User: A site on a bacterial carbonic anhydrase mixes exposed aromatic rings with acidic and basic side chains. How can a nanobody cover such a surface and make up for the water it strips from those charges?

The target sequence is: MTNINELLQGFHRFRLKNFEPNRELFNQLAMKGQTPRTLLIGCSDSRVDPAILTDSAPGALFVIRNVANLIPPCETGGRYHGTSAAVEYAVCNLEVDNIIVLGHSRCGGINALLEGYGANNEGEGYIAPWVQIAAPARDEVLRRWPDASREFKQRACERAGVRVSLTNLMTFPFIRQRVEAGSLRLYGWYYDLENGELMQYDPDKDRFYDMYFGPIPVDAG

The starting nanobody is: DVQLVESGGGLVQPGGSLRLSCAASGFTSSMYVMGWFRQAPGKEREFIGAIELKDGSTFYAVSVKGRFTISRDNSKNTLYLQMNSLRPEDTAVYYCAALRDRDGIEDLLARYWGQGTLVTVSS

Reply: It has to match shape and charge locally, which we can examine by comparing each variant with the template, the best design so far. All structures and binding outcomes here are computed, not measured. Numbering is sequential along each chain and follows no antibody scheme.

User: Is R102L, in the binder's CDR3 loop, expected to increase affinity?

Reply: Yes, an increase is expected, and R102L enters the template. The arginine forms a salt bridge with target D147 and rests against A148 and F152. Leucine gives up the bridge and lies against target W145 and F152, while binder F59 settles onto target D147 and A148. A branched hydrophobic side chain plausibly suits the two aromatic rings better.

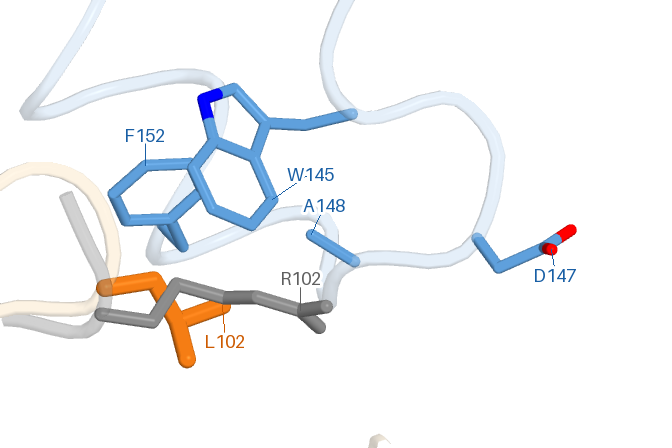
R102L is shown with the old side chain gray, the new one orange, and target W145, D147, A148 and F152 blue. Dashes in these pictures mark polar contacts in a single prediction; a bond that most other predictions lack is treated as absent in the text.

User: Does Y32E, in CDR1, raise, lower or preserve binding?

Reply: It lowers predicted binding sharply. The tyrosine lies against target R155, whereas the variant has no reliably modelled placement. Glutamate might seem a natural partner for arginine, but the ring's broad surface probably matters more here.

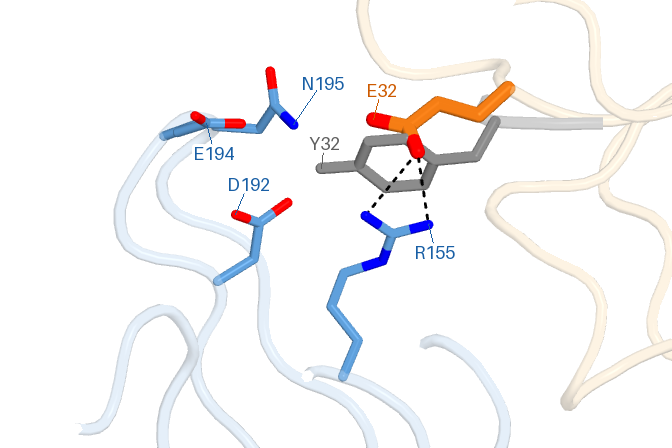
Y32E is shown near target R155, D192, E194 and N195.

User: With L102M and R111K in CDR3, is the variant a stronger or weaker binder than the template?

Reply: A far weaker one, by prediction. In the template, L102 touches target W145 and F152, and R111 pairs with target E197 and D210. Both edits look conservative, yet no trustworthy complex emerges, and their effects cannot be separated.

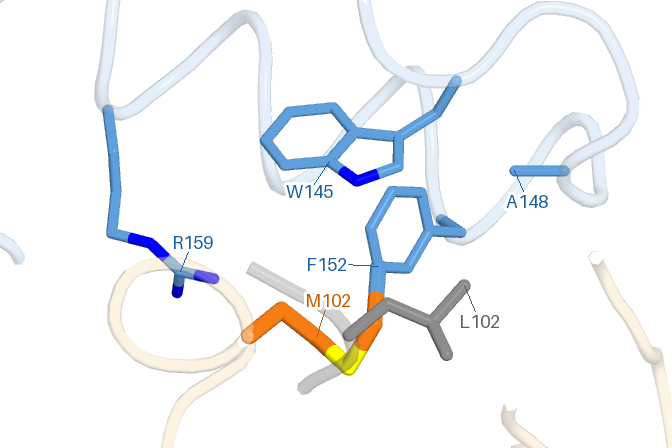
L102M is shown with target W145, A148, F152 and R159.

User: What do L102Y and E106Y, both in CDR3, do to complex formation?

Reply: It is predicted to be strongly disfavoured. A larger ring replaces the leucine beside the target's aromatics, and binder position 106 loses the charge that pairs with target R144. Either could hurt, but the placement is too uncertain to show new contacts.

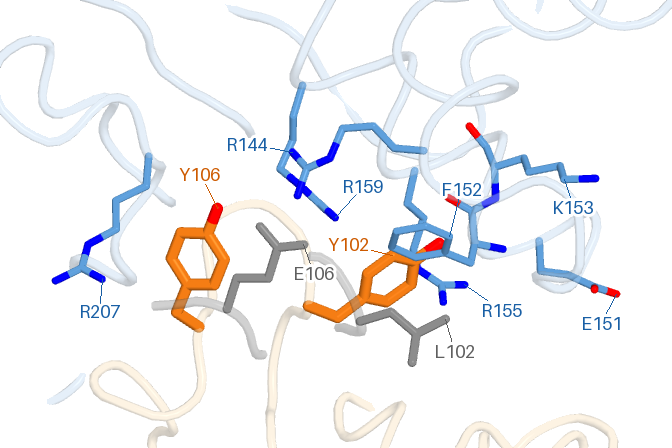
L102Y and E106Y are overlaid on the template's pose, near target R144, F152, R155, R159 and R207.

User: Should L109E with R111F, further along CDR3, increase affinity?

Reply: No, a large decrease is expected, with no dependable binding geometry. The template's L109 rests on target R207 and Y209, and its R111 bridges to target E197 and D210. The variant puts a charge at a packing position and removes one beside two acids, either of which may be costly.

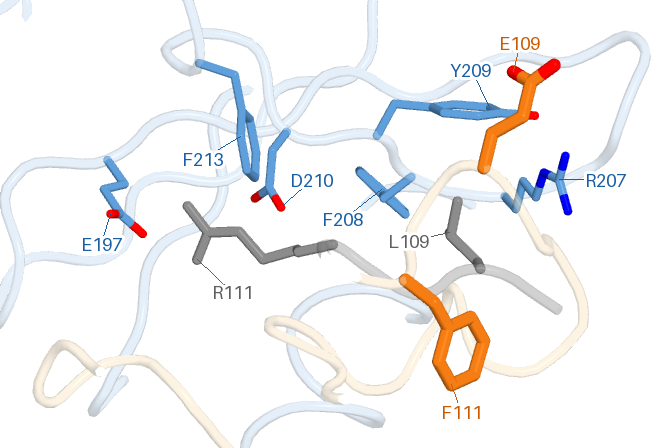
L109E and R111F are overlaid on the template's pose, near target E197, R207, Y209 and D210.

User: Do D55S in CDR2 and L109Y in CDR3 raise, lower or preserve binding?

Reply: They raise predicted binding, and both join the template. Position 55 only grazes target S149 before and after. Y109 keeps the leucine's contacts with target R207 and Y209, and binder I105 and E106 now reach target W145. An aromatic ring may fit well against arginine and tyrosine, though neither edit can be credited alone.

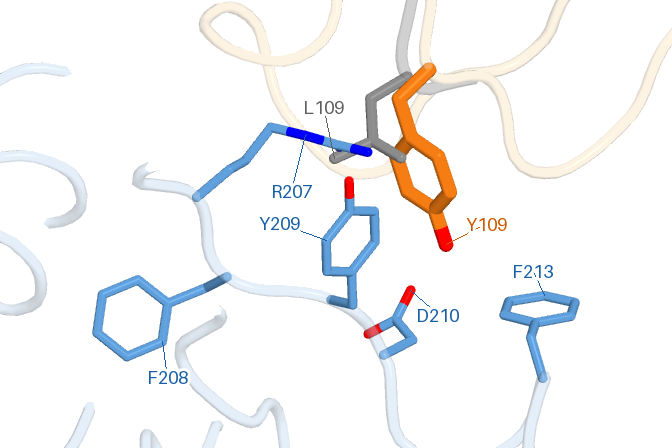
L109Y is shown with target R207, F208, Y209, D210 and F213.

User: Does R100K, in CDR3, make a stronger or weaker binder?

Reply: A stronger one is predicted, so K100 is carried forward. Arginine forms salt bridges with target D192, E197 and D210 and touches M199, while lysine keeps just the D192 and E197 bridges. Binder Y109 gains contact with target D210, and binder S29 loses its hydrogen bond to target N195. The smaller cation may let its neighbours settle better, but the contacts do not clearly explain the gain.

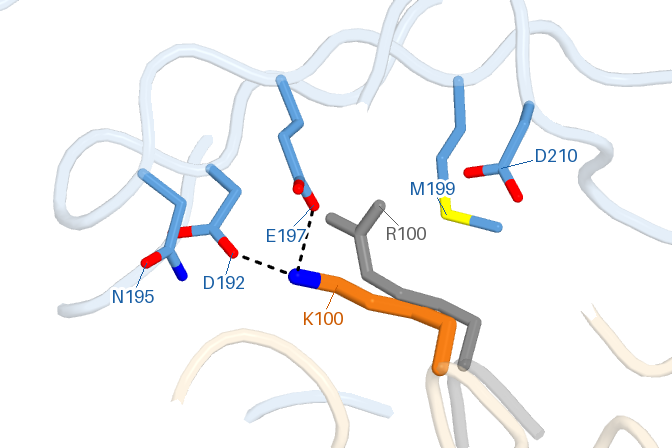
R100K is shown with target D192, E197, M199 and D210.

User: Predict the effect of L102A on complex formation.

Reply: It is predicted to be strongly disfavoured. Alanine keeps target F152 and meets A156, but no longer reaches W145. The binder shifts, making some new contacts while its S30 loses a hydrogen bond to target E197 and its K100 loses the bridge to target D192. Leucine's bulk probably helps seat the loop.

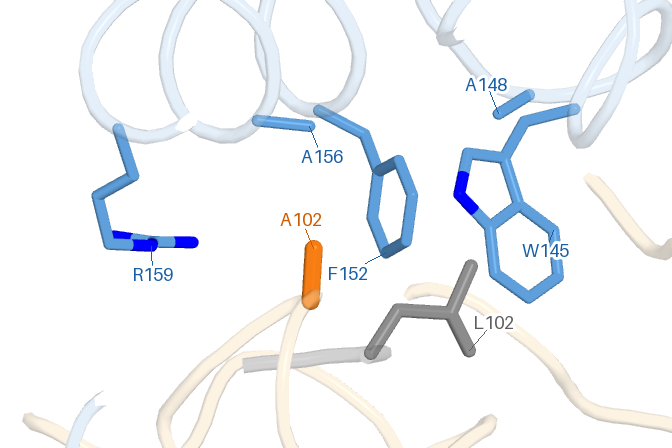
L102A is shown with target W145, F152 and A156.

User: Is R111W expected to increase affinity?

Reply: No, a steep decrease is expected. The arginine pairs with target E197 and D210 and leans on F213, while the tryptophan variant cannot be placed with confidence. An aromatic surface apparently cannot stand in for those salt bridges.

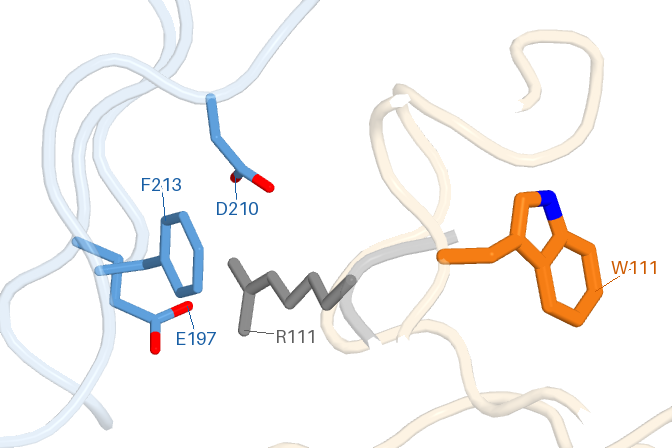
R111W is overlaid on the template's pose, beside target E197, D210 and F213.

User: Does Y32N with E106G raise, lower or preserve binding?

Reply: It greatly lowers modelled binding. N32 still touches target R155 but lacks the tyrosine's hydrogen bond to E194. G106 trades salt bridges with target R144 and R207, and contact with W145, for a backbone hydrogen bond to R207. The binder also shifts, and either edit could contribute.

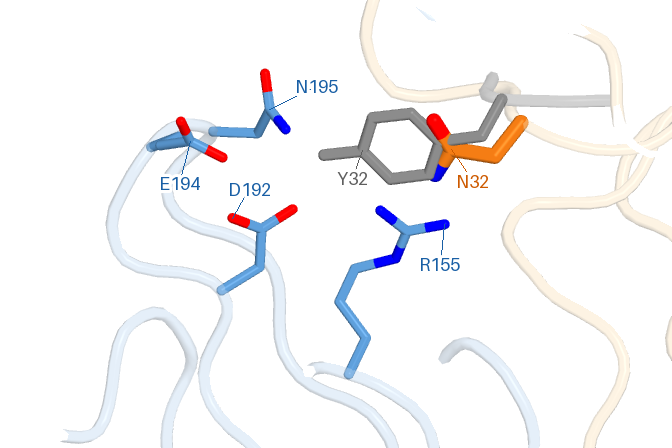
Y32N is shown with target R155, D192, E194 and N195.

User: Which describes G104T in CDR3, a stronger binder or a weaker one?

Reply: A much weaker one, as computed. Glycine only brushes target R207, and threonine only brushes M199 and F208. Elsewhere, binder L102 and I105 both lose target W145. Glycine may permit a backbone shape that the branched threonine disturbs.

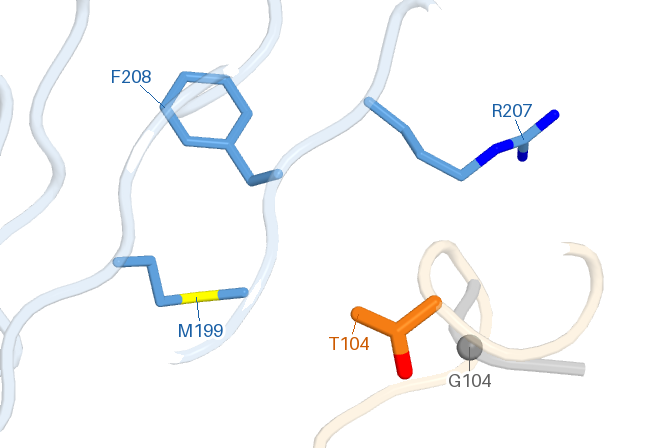
G104T is shown with target M199, R207 and F208.

User: How do E52F in CDR2 and D103Y in CDR3 affect complex formation?

Reply: It is predicted to be heavily disfavoured, and no credible arrangement emerges. The template's E52 hydrogen bonds to target S149. Its D103 bridges to target R159, touches F152 and makes a backbone hydrogen bond to R207. Bulky rings probably disrupt this polar pairing, though each edit's share is unknown.

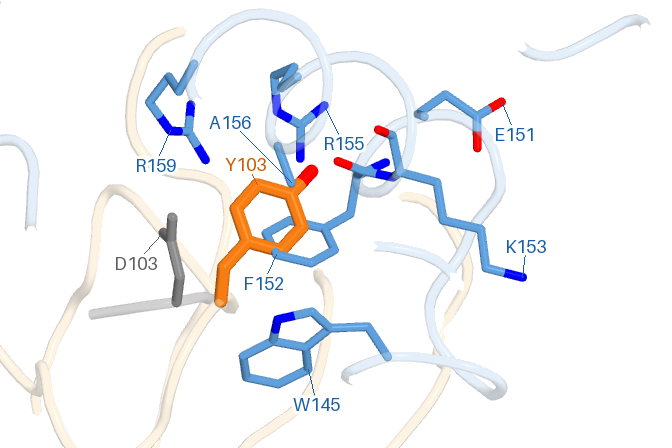
D103Y is overlaid on the template's pose, near target W145, F152, R155 and R159.

User: Should D101W, in CDR3, increase affinity?

Reply: No, a large drop is expected. The aspartate pairs with target R155 and R159 while touching F152. Tryptophan offers those arginines no countercharge and may crowd them, although the variant's geometry is too uncertain to tell.

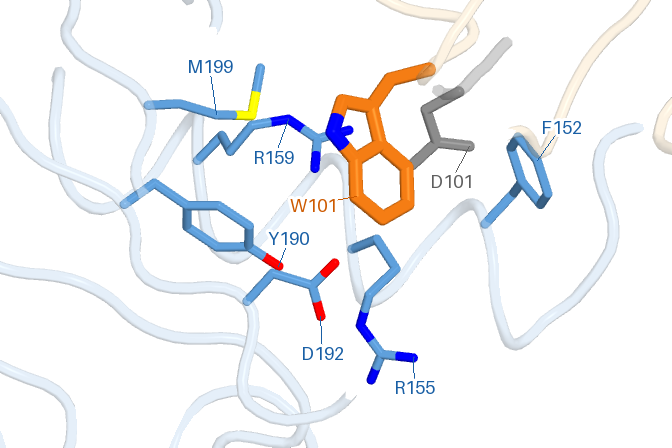
D101W is shown with target F152, R155 and R159.

User: Does D107S, also in CDR3, raise, lower or preserve binding?

Reply: It lowers predicted binding. Serine stays against target R207 but loses the salt bridge to it and the hydrogen bond to target Y209. Binder Y109 also lets go of target D210, suggesting that the aspartate helps position this stretch of the loop.

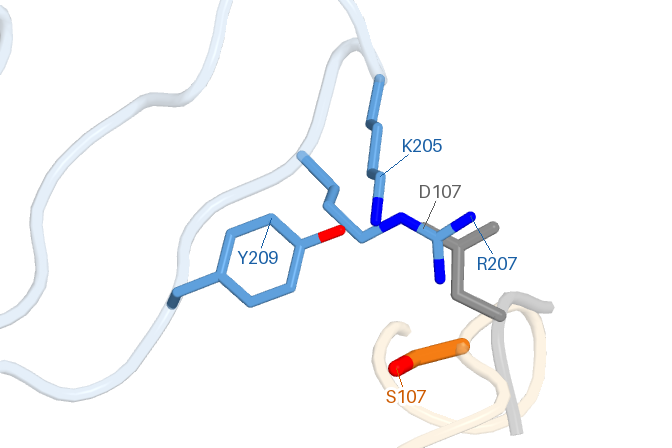
D107S is shown with target K205, R207 and Y209.

User: Is the variant with Y32D and R111N stronger or weaker than the template?

Reply: Far weaker, according to the prediction. D32 scarcely reaches target R155 and loses the bond to E194. N111 only skims target D210, giving up the salt bridges and the F213 contact. Both replacements seem too short, and N111 also lacks the positive charge, but the loss cannot be divided between them.

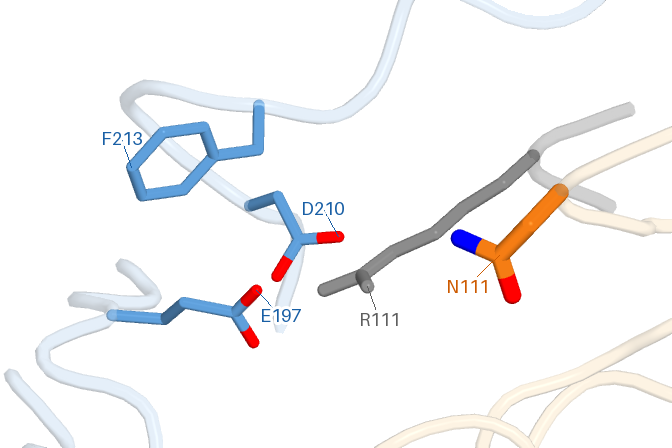
R111N is shown with target E197, D210 and F213.

User: What does E106G alone do to complex formation?

Reply: It is predicted to be strongly disfavoured. Glutamate bridges to target R144 and R207 and lies against W145, whereas glycine hardly meets R207. Binder D107 also loses its hydrogen bond to target Y209. This edit therefore suffices for a large loss without Y32N, probably because the acid anchors the loop between two arginines.

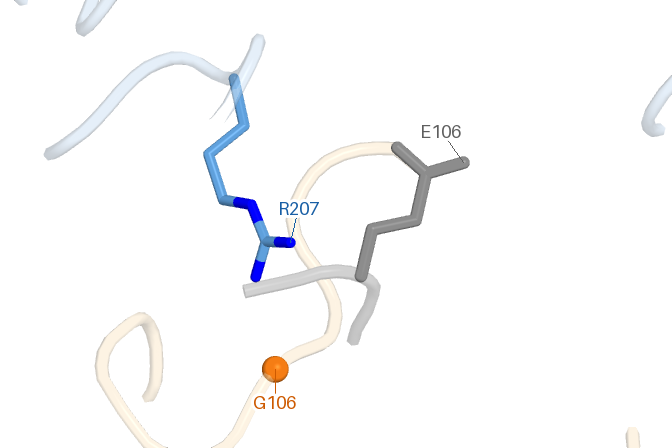
E106G is shown near target R207, with the template overlaid on the variant's pose.

User: Is Y32S with D101E expected to increase affinity?

Reply: No, a decrease is expected. S32 makes little contact with target R155 and loses the bond to E194. E101 retains the bridges to target R155 and R159 but leaves F152. Keeping the charge may limit the damage, though neither edit is tested alone.

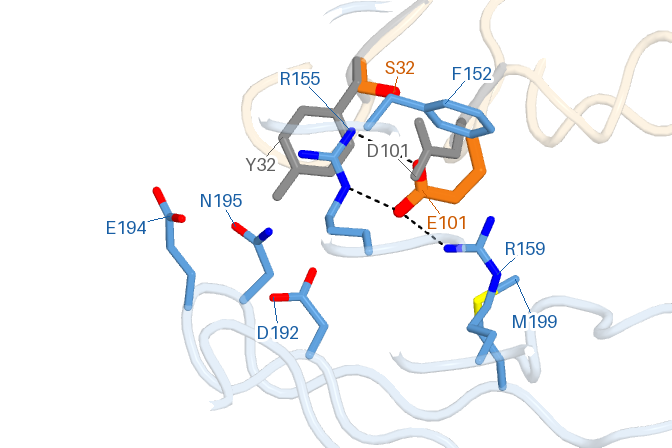
Y32S and D101E are shown with target F152, R155, R159 and E194.

User: Which design ranks highest overall?

Reply: The template carrying D55S, R100K, R102L and L109Y. It is predicted to bind far better than the start, with a confidently modelled interface.

Its sequence is: DVQLVESGGGLVQPGGSLRLSCAASGFTSSMYVMGWFRQAPGKEREFIGAIELKSGSTFYAVSVKGRFTISRDNSKNTLYLQMNSLRPEDTAVYYCAALKDLDGIEDLYARYWGQGTLVTVSS

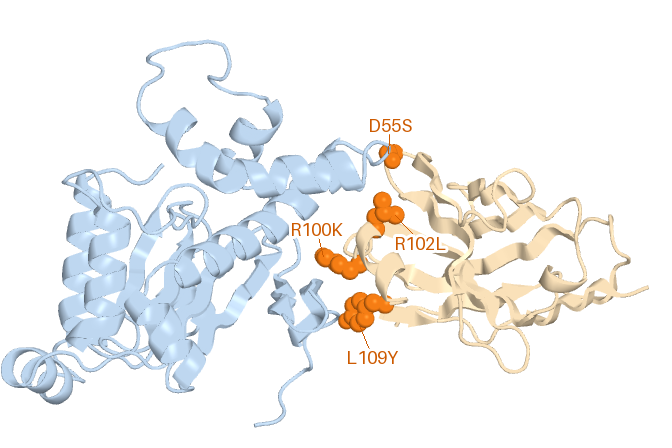
The final complex shows the target in pale blue and the binder in pale orange, with side chains that differ from the start as orange spheres.

User: What does this target want from a binder?

Reply: The predictions favour a CDR3 that matches each patch in turn. Binder acids D101 and D103 face target R155 and R159, while binder E106 and D107 serve the patch formed by target R144 and R207. The target's acids D192, E197 and D210 are met by binder cations, with lysine preferred at 100 and arginine retained at 111.

For packing, they favour leucine at 102 against target W145 and F152, and tyrosine at 32 against target R155 and E194. Tyrosine at 109, introduced alongside D55S, fits against target Y209 and D210. Binder E52 and F59 support the interface along the target loop from D147 to S149.

The predictions argue against replacing the charged anchors of this design with aromatic or very small residues, shrinking L102, swapping out the ring at 32, or putting a branched side chain at G104, which appears to matter despite making almost no contact itself.